Designing a minibinder against a GntR-type HTH protein, candidate by candidate

The target was the HTH gntR-type domain-containing protein from Vibrio nigripulchritudo.

Target sequence: MNQKATTNISEQLFIKETVEHAIKKQRLKPGQLLLEPPLAKIFNTDRASIKRVLELLQQQGLVVKHEGRGYLVSWPECDKINPIRIALSEDMFLRDDPVFVFNE

Starting binder: SEEDEILFAQLEIILIVFDALKKKAKKLGLGDDKIINQIDSMDELIEEVLEGNLPDKAEEVMEDAMKLIGKVKTKLAAAAESSHQ

In silico complex, binder last:
Amino acid sequence: MNQKATTNISEQLFIKETVEHAIKKQRLKPGQLLLEPPLAKIFNTDRASIKRVLELLQQQGLVVKHEGRGYLVSWPECDKINPIRIALSEDMFLRDDPVFVFNE
Amino acid sequence: SEEDEILFAQLEIILIVFDALKKKAKKLGLGDDKIINQIDSMDELIEEVLEGNLPDKAEEVMEDAMKLIGKVKTKLAAAAESSHQ
Repeated sequence: MNQKATTNISEQLFIKETVEHAIKKQRLKPGQLLLEPPLAKIFNTDRASIKRVLELLQQQGLVVKHEGRGYLVSWPECDKINPIRIALSEDMFLRDDPVFVFNE
Repeated sequence: SEEDEILFAQLEIILIVFDALKKKAKKLGLGDDKIINQIDSMDELIEEVLEGNLPDKAEEVMEDAMKLIGKVKTKLAAAAESSHQ
């Protein structure tokens, strides 16, 4: 059973959101190493799809390329300096509707 | 250690993958299937490893979790094809 490239795009978005969610909820911590082969196995996809996801996350500043292999989860630059900003950012990512107002 | 950090990152991602797989299974009418209980049991083992309670079992839990992901995805694919014809 095989899936086409368009299905891979949908899978790539799921993978990206899963890893992004894990990082932003701090289940994945700065300094943790993400390797392409284990991730491809977890998501049952090819290495190219995982590499593309990791490159997108790097563009967002959530991971950085590790010398020789994989990517490291990045420390958010302002987490220690701006805890209020982190709380507001977390609330925005937990909502499906970006116009939904969280009053607290 | 580096190997432990890599393993723990993978286990954290697997917990989120299992949550997504359970949601898909329920959408396909498999909410009462044994795979739901198998996922819940695996989630508990993964949490114990992440808490440091099963340090000697971390690789075994990782291997078993990977196998369960494959089993669940195969079952979900079969269920989707049956409804698709």

Every structure and every change in binding described here was computed by a model that judges predicted interfaces; nothing was measured.

The first candidate carried p.Glu2Gln, p.Ile13Val, p.Ile16Asp and p.Glu47Arg. With these substitutions, the binder was expected to bind less tightly than the starting design, which stayed the best design so far. In helix 1 of the binder, Ile16 had packed against target Thr18, His21, Ala22 and Arg27, Ile13 against Leu28 and Phe43, and Glu2 had paired with Arg69. The model could not place the new version with confidence. An acidic group where Ile16 had made nonpolar contacts may be part of the reason.

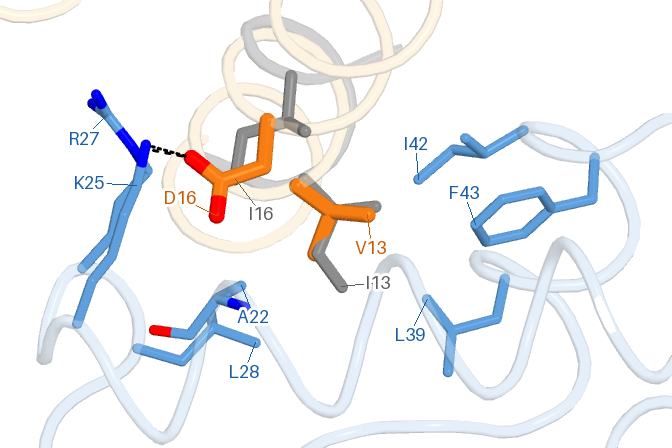
Close-up of p.Ile16Asp and p.Ile13Val, with the old side chains gray, the new ones orange and the target's residues, among them Ala22, Arg27, Leu28 and Phe43, blue. Dashes in these pictures mark polar contacts in a single prediction; a bond that most other predictions lack is treated as absent in the text.

Next came p.Glu2Tyr, p.Glu5Pro, p.Ile13Leu and p.Glu81Met, again on the starting design. The binder was predicted to hold the target far less firmly, and the set was dropped. Glu5 had sat in helix 1 with only marginal contact to target Gln32, and Glu81, in helix 3, had touched nothing steadily. No reliable pose came back. Proline fits poorly inside a helix, so p.Glu5Pro may have disturbed helix 1, though the set does not isolate it.

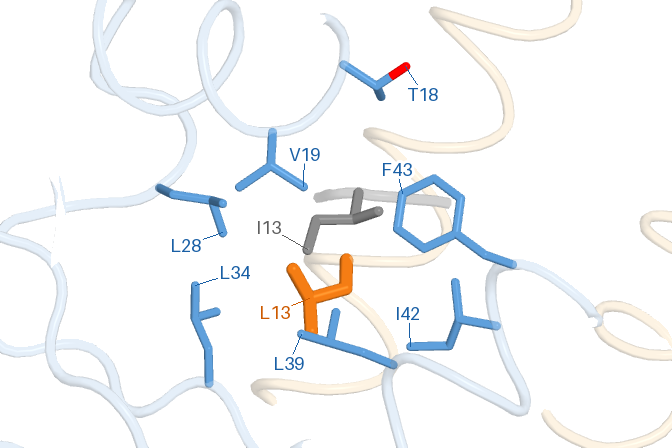
Close-up of p.Ile13Leu, with target residues including Val19, Leu28, Leu39 and Phe43.

The third candidate combined p.Ala9Tyr, p.Glu12Asp and p.Ala77Tyr. Predicted binding dropped sharply, and the starting design was kept. Ala9, in helix 1, had packed on target Gln32, while Glu12 had formed a salt bridge with Arg27. Ala77, in helix 3, had no steady partner. The complex could not be modelled confidently with the changes in place. Tyrosine is much larger than alanine, and crowding at position 9 is a plausible cause.

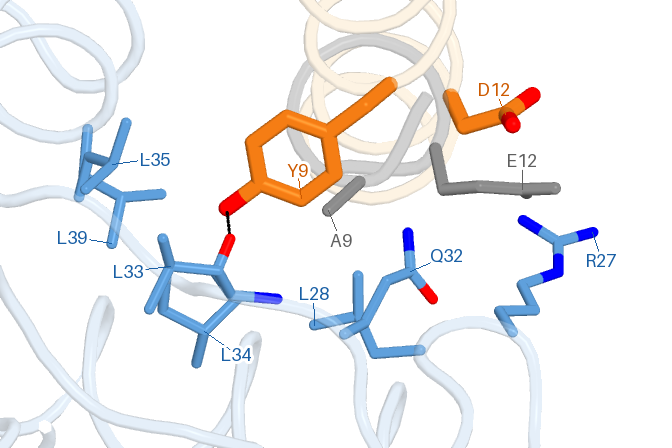
Close-up of p.Ala9Tyr and p.Glu12Asp, with target residues including Arg27, Leu28, Gln32 and Leu33.

Then p.Gln10His and p.Ala20Arg were introduced together in helix 1. With them, predicted binding improved greatly, and both were carried forward. Gln10 had packed on target Pro38 and Ile42; His10 kept those contacts, added Leu34, Leu35 and Leu39, and hydrogen-bonded to the backbone of Leu35. Ala20 had only packed on Phe14. Arg20 still did, and also formed a salt bridge with Glu17 and hydrogen bonds to Thr18 and the backbone of Phe14. The new charge pairing probably helped, but the two substitutions were not separated.

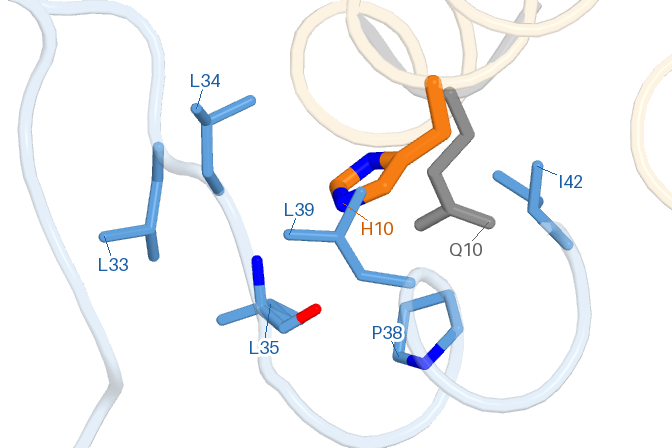
Close-up of p.Gln10His, with target residues Leu33, Leu34, Leu35, Pro38, Leu39 and Ile42.

On this new best design, the next candidate placed p.Glu2Asn, p.Ala9Arg, p.Ile16Met and p.Lys73Arg. The set probably impaired binding, and by a wide margin, so it was not kept. Ala9 had lain against target Gln32, Ile16 against Thr18, His21, Ala22 and Arg27, and Lys73, in helix 3, had hydrogen-bonded to the backbone of Phe43. None of these contacts could be traced afterwards, for want of a dependable pose. The long, charged arginine in place of small Ala9 may have been hard to accommodate.

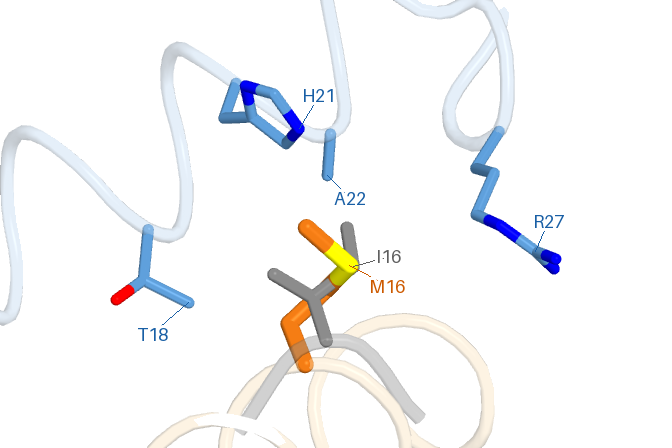
Close-up of p.Ile16Met, with target residues Thr18, His21, Ala22 and Arg27.

The substitutions p.Ala9Leu, p.Ile16Met and p.Arg20Leu followed. They likely made the binder a looser one than the best design so far, which stood unchanged. Leu9 left target Gln32 for Ile42, and Met16 traded Thr18 for Lys25 while keeping His21, Ala22 and Arg27. Leu20 packed on Phe14, Glu17, Thr18 and His21 but could form neither the salt bridge nor the hydrogen bonds of Arg20. Losing that charge pairing with Glu17 is a likely cost, although the whole pose also shifted.

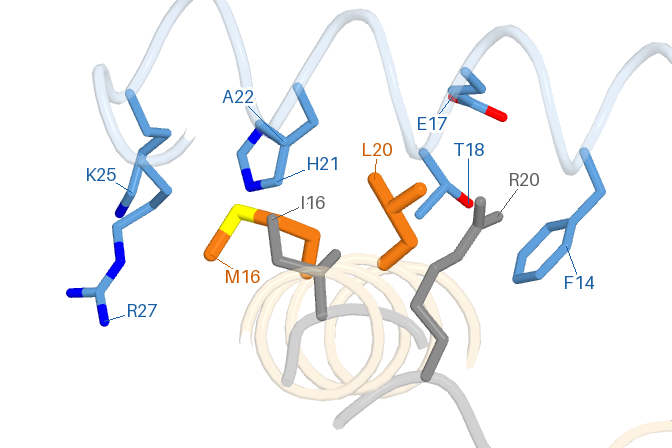
Close-up of p.Ile16Met and p.Arg20Leu, with target residues including Phe14, Glu17, Thr18 and His21.

Three helix 1 substitutions came next: p.Glu5Arg, p.Ala9Val and p.Leu15Phe. The binder was expected to bind far less tightly, and none was retained. Glu5 had made two hydrogen bonds to target Gln32, one from its backbone and one from its side chain; Arg5 made no steady contact. Val9 still packed on Gln32, and position 15 stayed at the margin near Arg27. Arg20 also lost its bond to the backbone of Phe14. The missing hydrogen bonds offer a partial explanation, perhaps too small for so large a drop.

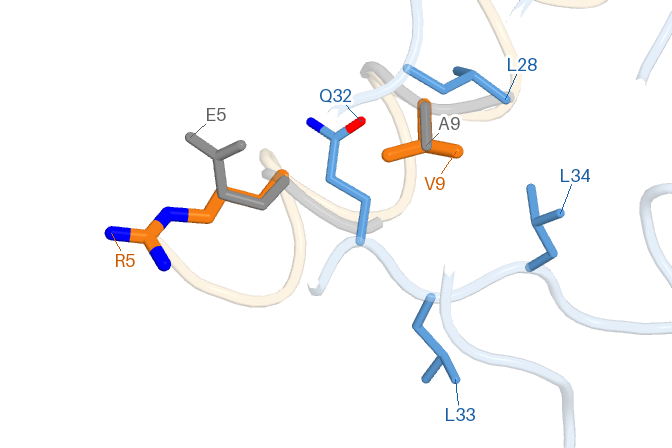
Close-up of p.Ala9Val and p.Glu5Arg, with target residues Leu28, Gln32, Leu33 and Leu34.

The next candidate paired p.Glu5Gln in helix 1 with p.Ile69Val in helix 3. It was predicted to hold the target less firmly, and the best design so far remained in place. Gln5 kept only a glancing contact with target Gln32, without either hydrogen bond. Position 69 stayed at the edge of Ile42 with either side chain. The lost hydrogen bonds are the likelier cause, since little changed at position 69.

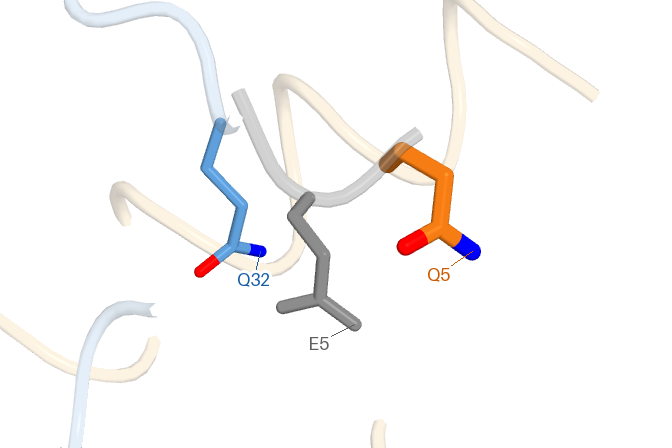
Close-up of p.Glu5Gln, with target residue Gln32.

Then p.Lys24Ile, p.Asp32Lys and p.Met62Phe were tried together. Predicted binding rose, and all three were carried forward. Lys24, in helix 1, had no steady partner, whereas Ile24 packed on target Asp96, Asp97, Pro98 and Val101. In helix 3, Phe62 packed on Pro38 and Ile42, where Met62 had made only slight contact. Arg20 gained a salt bridge with Asp96, packing on Leu94 and a hydrogen bond to the backbone of Arg95. Position 32, in a loop, touched nothing before or after. Added nonpolar contact probably helped, with no single substitution isolated.

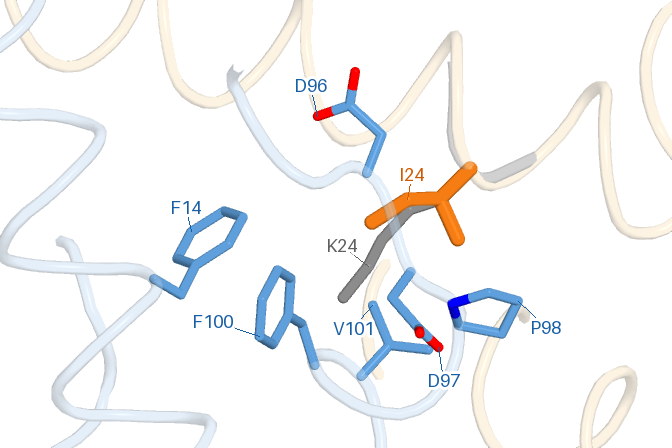
Close-up of p.Lys24Ile, the old binder laid onto the new pose, with target residues including Phe14, Asp96, Pro98 and Val101.

To that design the next candidate added p.His10Val, p.Leu21Val and p.Lys73Trp. Binding was predicted to weaken greatly, and the set was set aside. Val10 kept only target Ile42 of the five residues His10 had packed on, and lost the hydrogen bond to the backbone of Leu35. Trp73 packed on Phe14 instead of bonding to the backbone of Phe43, and position 21 stayed marginal. The pose shifted, and Arg20 lost its contacts with Leu94, Arg95 and Asp96. Valine's small, nonpolar side chain cannot replace histidine's hydrogen bond, which may account for part of the loss.

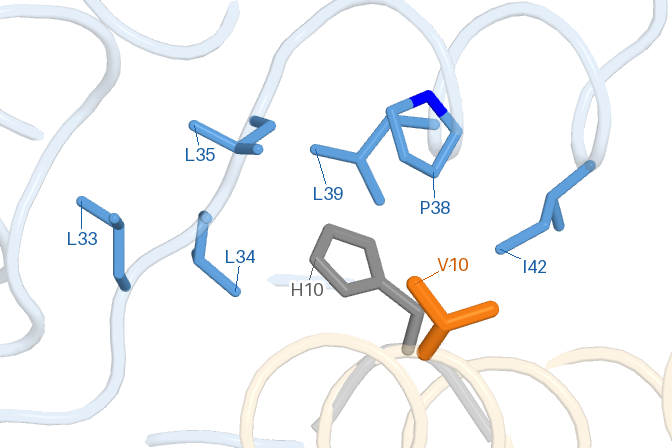
Close-up of p.His10Val, with target residues including Leu34, Leu35, Pro38 and Ile42.

A further helix 1 set held p.Ala9Leu, p.Glu12Met, p.Arg20Tyr and p.Lys27Leu. It probably impaired binding severely, and the best design so far was unchanged. Arg20 had formed salt bridges with target Glu17 and Asp96, Glu12 one with Arg27, and Lys27 a hydrogen bond to the backbone of Asp96. The model settled on no trustworthy arrangement for the variant. Three charged side chains were removed at once, and the loss of their pairing is a reasonable suspicion.

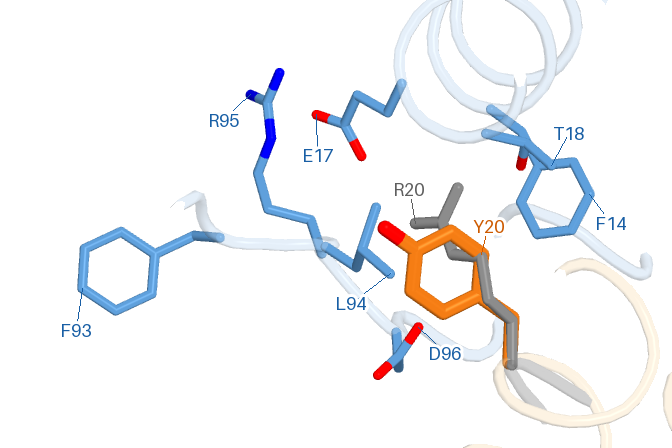
Close-up of p.Arg20Tyr, the variant laid onto the earlier design's pose, with target residues including Phe14, Glu17, Leu94 and Asp96.

Next were p.Ala9His and p.Val17Glu in helix 1, with p.Ala77Leu in helix 3. These likely made the binder much looser than the best design so far, and they were discarded. Val17 had packed on target Phe43 and Ala9 on Gln32, while Ala77 had just reached Val101. The predicted complex was too uncertain to read new contacts from. A negative charge facing Phe43 would be a poor match, which may have contributed.

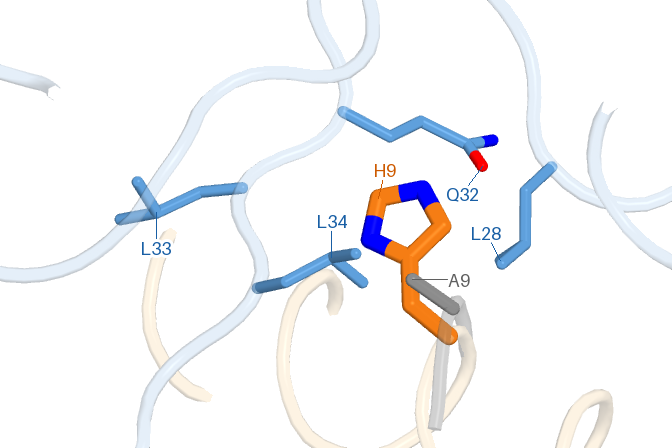
Close-up of p.Ala9His, with target residues Leu28, Gln32, Leu33 and Leu34.

The following candidate brought in p.Ile16Val, p.Val17Leu, p.Met66Val and p.Gly70Leu. The binder was expected to bind more tightly, and all four were carried forward. Val16 kept target Thr18, His21 and Ala22. Leu17 held Phe43 and added Phe14. In helix 3, Val66 kept Lys41 and added Ile42, while Leu70 came just within reach of Asn44. Leucine's larger nonpolar side chain suits the two phenylalanines, a plausible share of the gain. Elsewhere, Glu63 formed a salt bridge with Lys41.

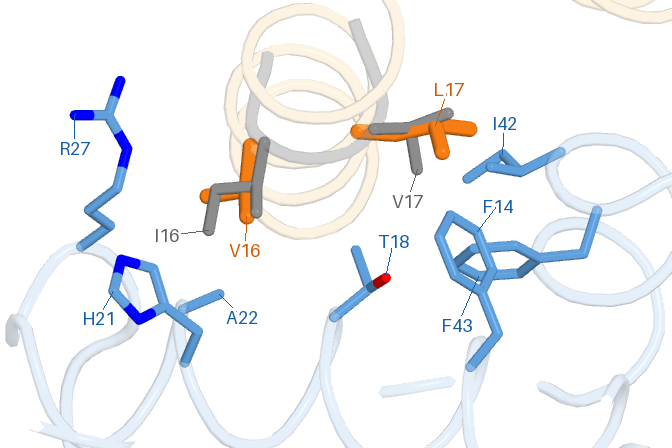
Close-up of p.Ile16Val and p.Val17Leu, with target residues including Phe14, His21, Ala22 and Phe43.

On this design, p.Leu17Phe, p.Ile24Phe, p.Leu28Thr and p.Val66Ser were tested. The binder was predicted to hold the target less firmly, and the set was rejected. Phe17 kept target Phe14 and Phe43 and added Ile42. Phe24 kept Pro98, gained Phe14 and Phe102, and gave up Asp96 and Val101. Thr28 lost Leu28's packing on Pro98, and Ser66 kept Lys41 but not Ile42. Smaller, more polar side chains at 28 and 66 may explain the weakening; Arg20 also lost its salt bridge with Asp96.

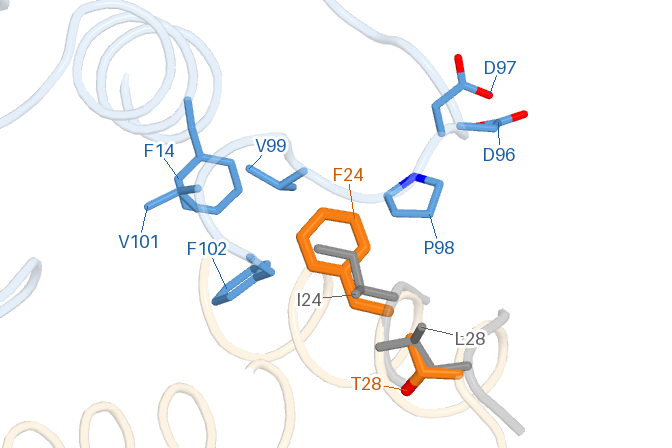
Close-up of p.Ile24Phe and p.Leu28Thr, with target residues including Phe14, Asp96, Pro98 and Phe102.

Then p.Ala9Asn and p.His10Trp were placed side by side in helix 1. Predicted binding dropped heavily, and neither was kept. Asn9 actually gained, packing on target Leu28 and Gln32 and hydrogen-bonding to Gln32. Trp10 kept Leu35, Pro38 and Ile42 but lost Leu34, Leu39 and the bond to the backbone of Leu35. That lost bond may matter, yet the contacts do not fully account for so large a fall.

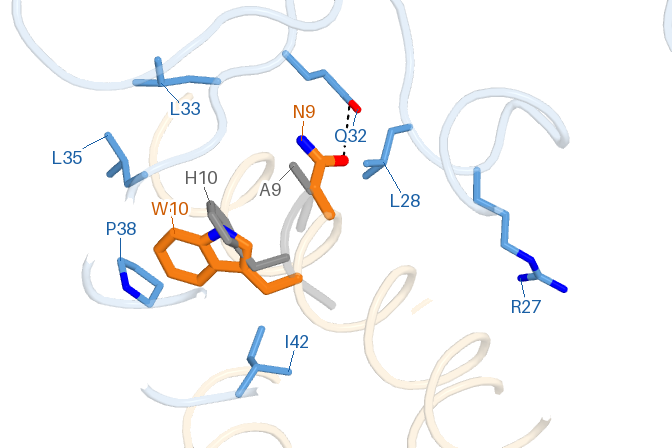
Close-up of p.His10Trp and p.Ala9Asn, with target residues including Gln32, Leu35, Pro38 and Ile42.

The pair p.Leu17Ile and p.Ala77Glu followed. With it, binding was predicted to weaken, and the best design so far stayed. Ile17 kept target Phe43 but lost Phe14, and Glu77 lost the packing Ala77 had made on Phe102. Arg20 also lost its hydrogen bond to the backbone of Arg95. A charged side chain is a poor partner for Phe102, one possible reason among several.

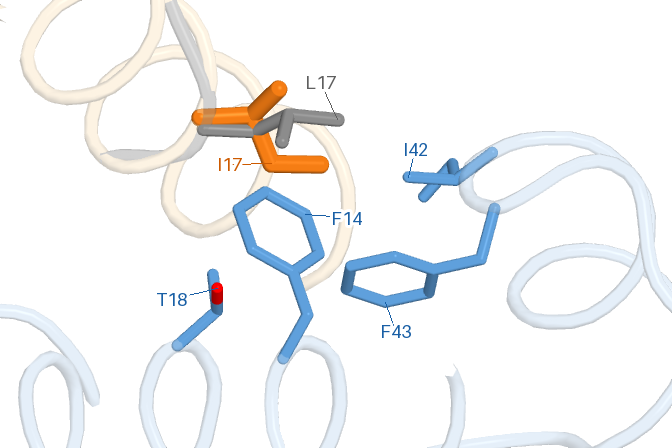
Close-up of p.Leu17Ile, with target residues Phe14, Thr18, Ile42 and Phe43.

Another candidate joined p.Glu5Asp in helix 1 to p.Val66Arg and p.Lys73Pro in helix 3. The set probably impaired binding and was not adopted. Asp5 stayed as marginal against target Gln32 as Glu5 had been. Arg66 kept Lys41 but lost Ile42, and Pro73 lost the hydrogen bond to the backbone of Phe43. Proline has no side-chain group to make that bond and tends to disrupt a helix, so it is a reasonable suspect.

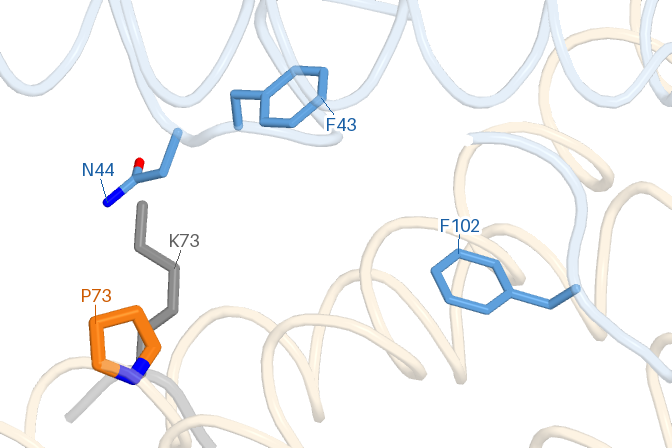
Close-up of p.Lys73Pro, with target residues Phe43, Asn44 and Phe102.

Next came p.Glu5Phe, p.Arg20Leu, p.Val66Ile and p.Ala77Gln. They likely made the binder looser than the best design so far, and none went forward. Leu20 packed on target Phe14, Thr18 and Phe93 but lost the salt bridges with Glu17 and Asp96 and every hydrogen bond of Arg20. Phe5, Ile66 and Gln77 kept their predecessors' contacts. The lost charge pairing at position 20 is therefore the most likely cause.

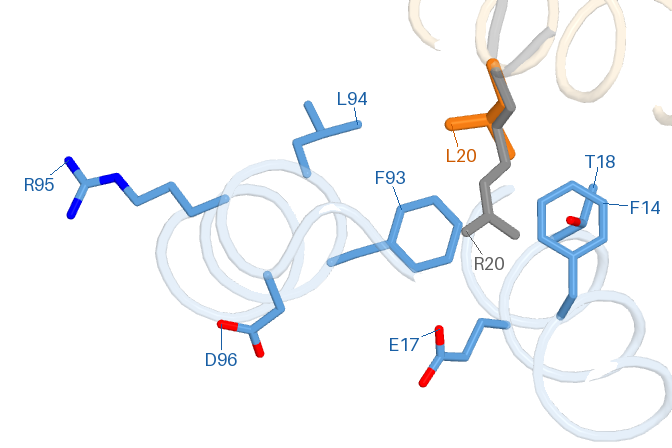
Close-up of p.Arg20Leu, with target residues including Phe14, Glu17, Leu94 and Asp96.

The last candidate carried p.His10Leu, p.Val16Thr, p.Lys27His and p.Lys73Ile. The binder was expected to bind far less tightly, and the set was dropped. His10 had bonded to the backbone of target Leu35 and Lys73 to that of Phe43, Val16 had packed on Thr18, His21 and Ala22, and Lys27 had made slight contact with Asp96. No convincing pose emerged. Neither leucine nor isoleucine can form a side-chain hydrogen bond, a likely part of the problem.

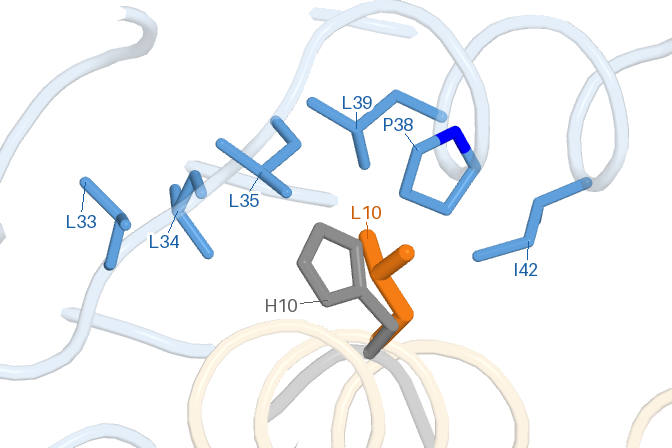
Close-up of p.His10Leu, the variant laid onto the earlier design's pose, with target residues including Leu34, Leu35, Pro38 and Ile42.

The overall best was thus the design that introduced Val16, Leu17, Val66 and Leu70, on top of His10, Arg20, Ile24, Lys32 and Phe62. It was predicted to bind far more strongly than the starting design.

Final binder: SEEDEILFAHLEIILVLFDRLKKIAKKLGLGKDKIINQIDSMDELIEEVLEGNLPDKAEEVFEDAVKLILKVKTKLAAAAESSHQ

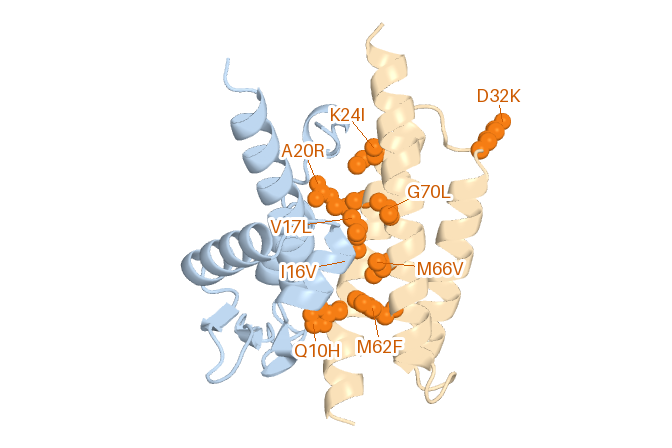
The whole final complex, with the target pale blue, the binder pale orange and the side chains that differ from the start shown as orange spheres.

What the predictions favor for this target is a mostly nonpolar helix 1 with a few well-placed polar groups, supported by helix 3. Position 20 wants arginine, which can pair with target Glu17 and Asp96; leucine and tyrosine there came only in losing sets. Position 10 favors histidine, which packs among Leu34, Leu35, Pro38, Leu39 and Ile42 and bonds to a backbone; valine, tryptophan and leucine all fared badly in company. Positions 13, 16, 17 and 24 call for nonpolar side chains of fitting size, with isoleucine, valine, leucine and isoleucine respectively in the best design. Glu12 is worth keeping opposite Arg27.

In helix 3, phenylalanine at 62 and valine at 66 suit Ile42 and its surroundings, and lysine at 73 suits the backbone of Phe43. Alanine is the safest choice at positions 9 and 77, since every replacement tried there sat in a losing set. What to avoid is acidic groups at 16 and 17, proline within the helices, and trading Arg20 for a nonpolar side chain. Because substitutions were always tested in groups, these are leanings, not proofs, for any single position.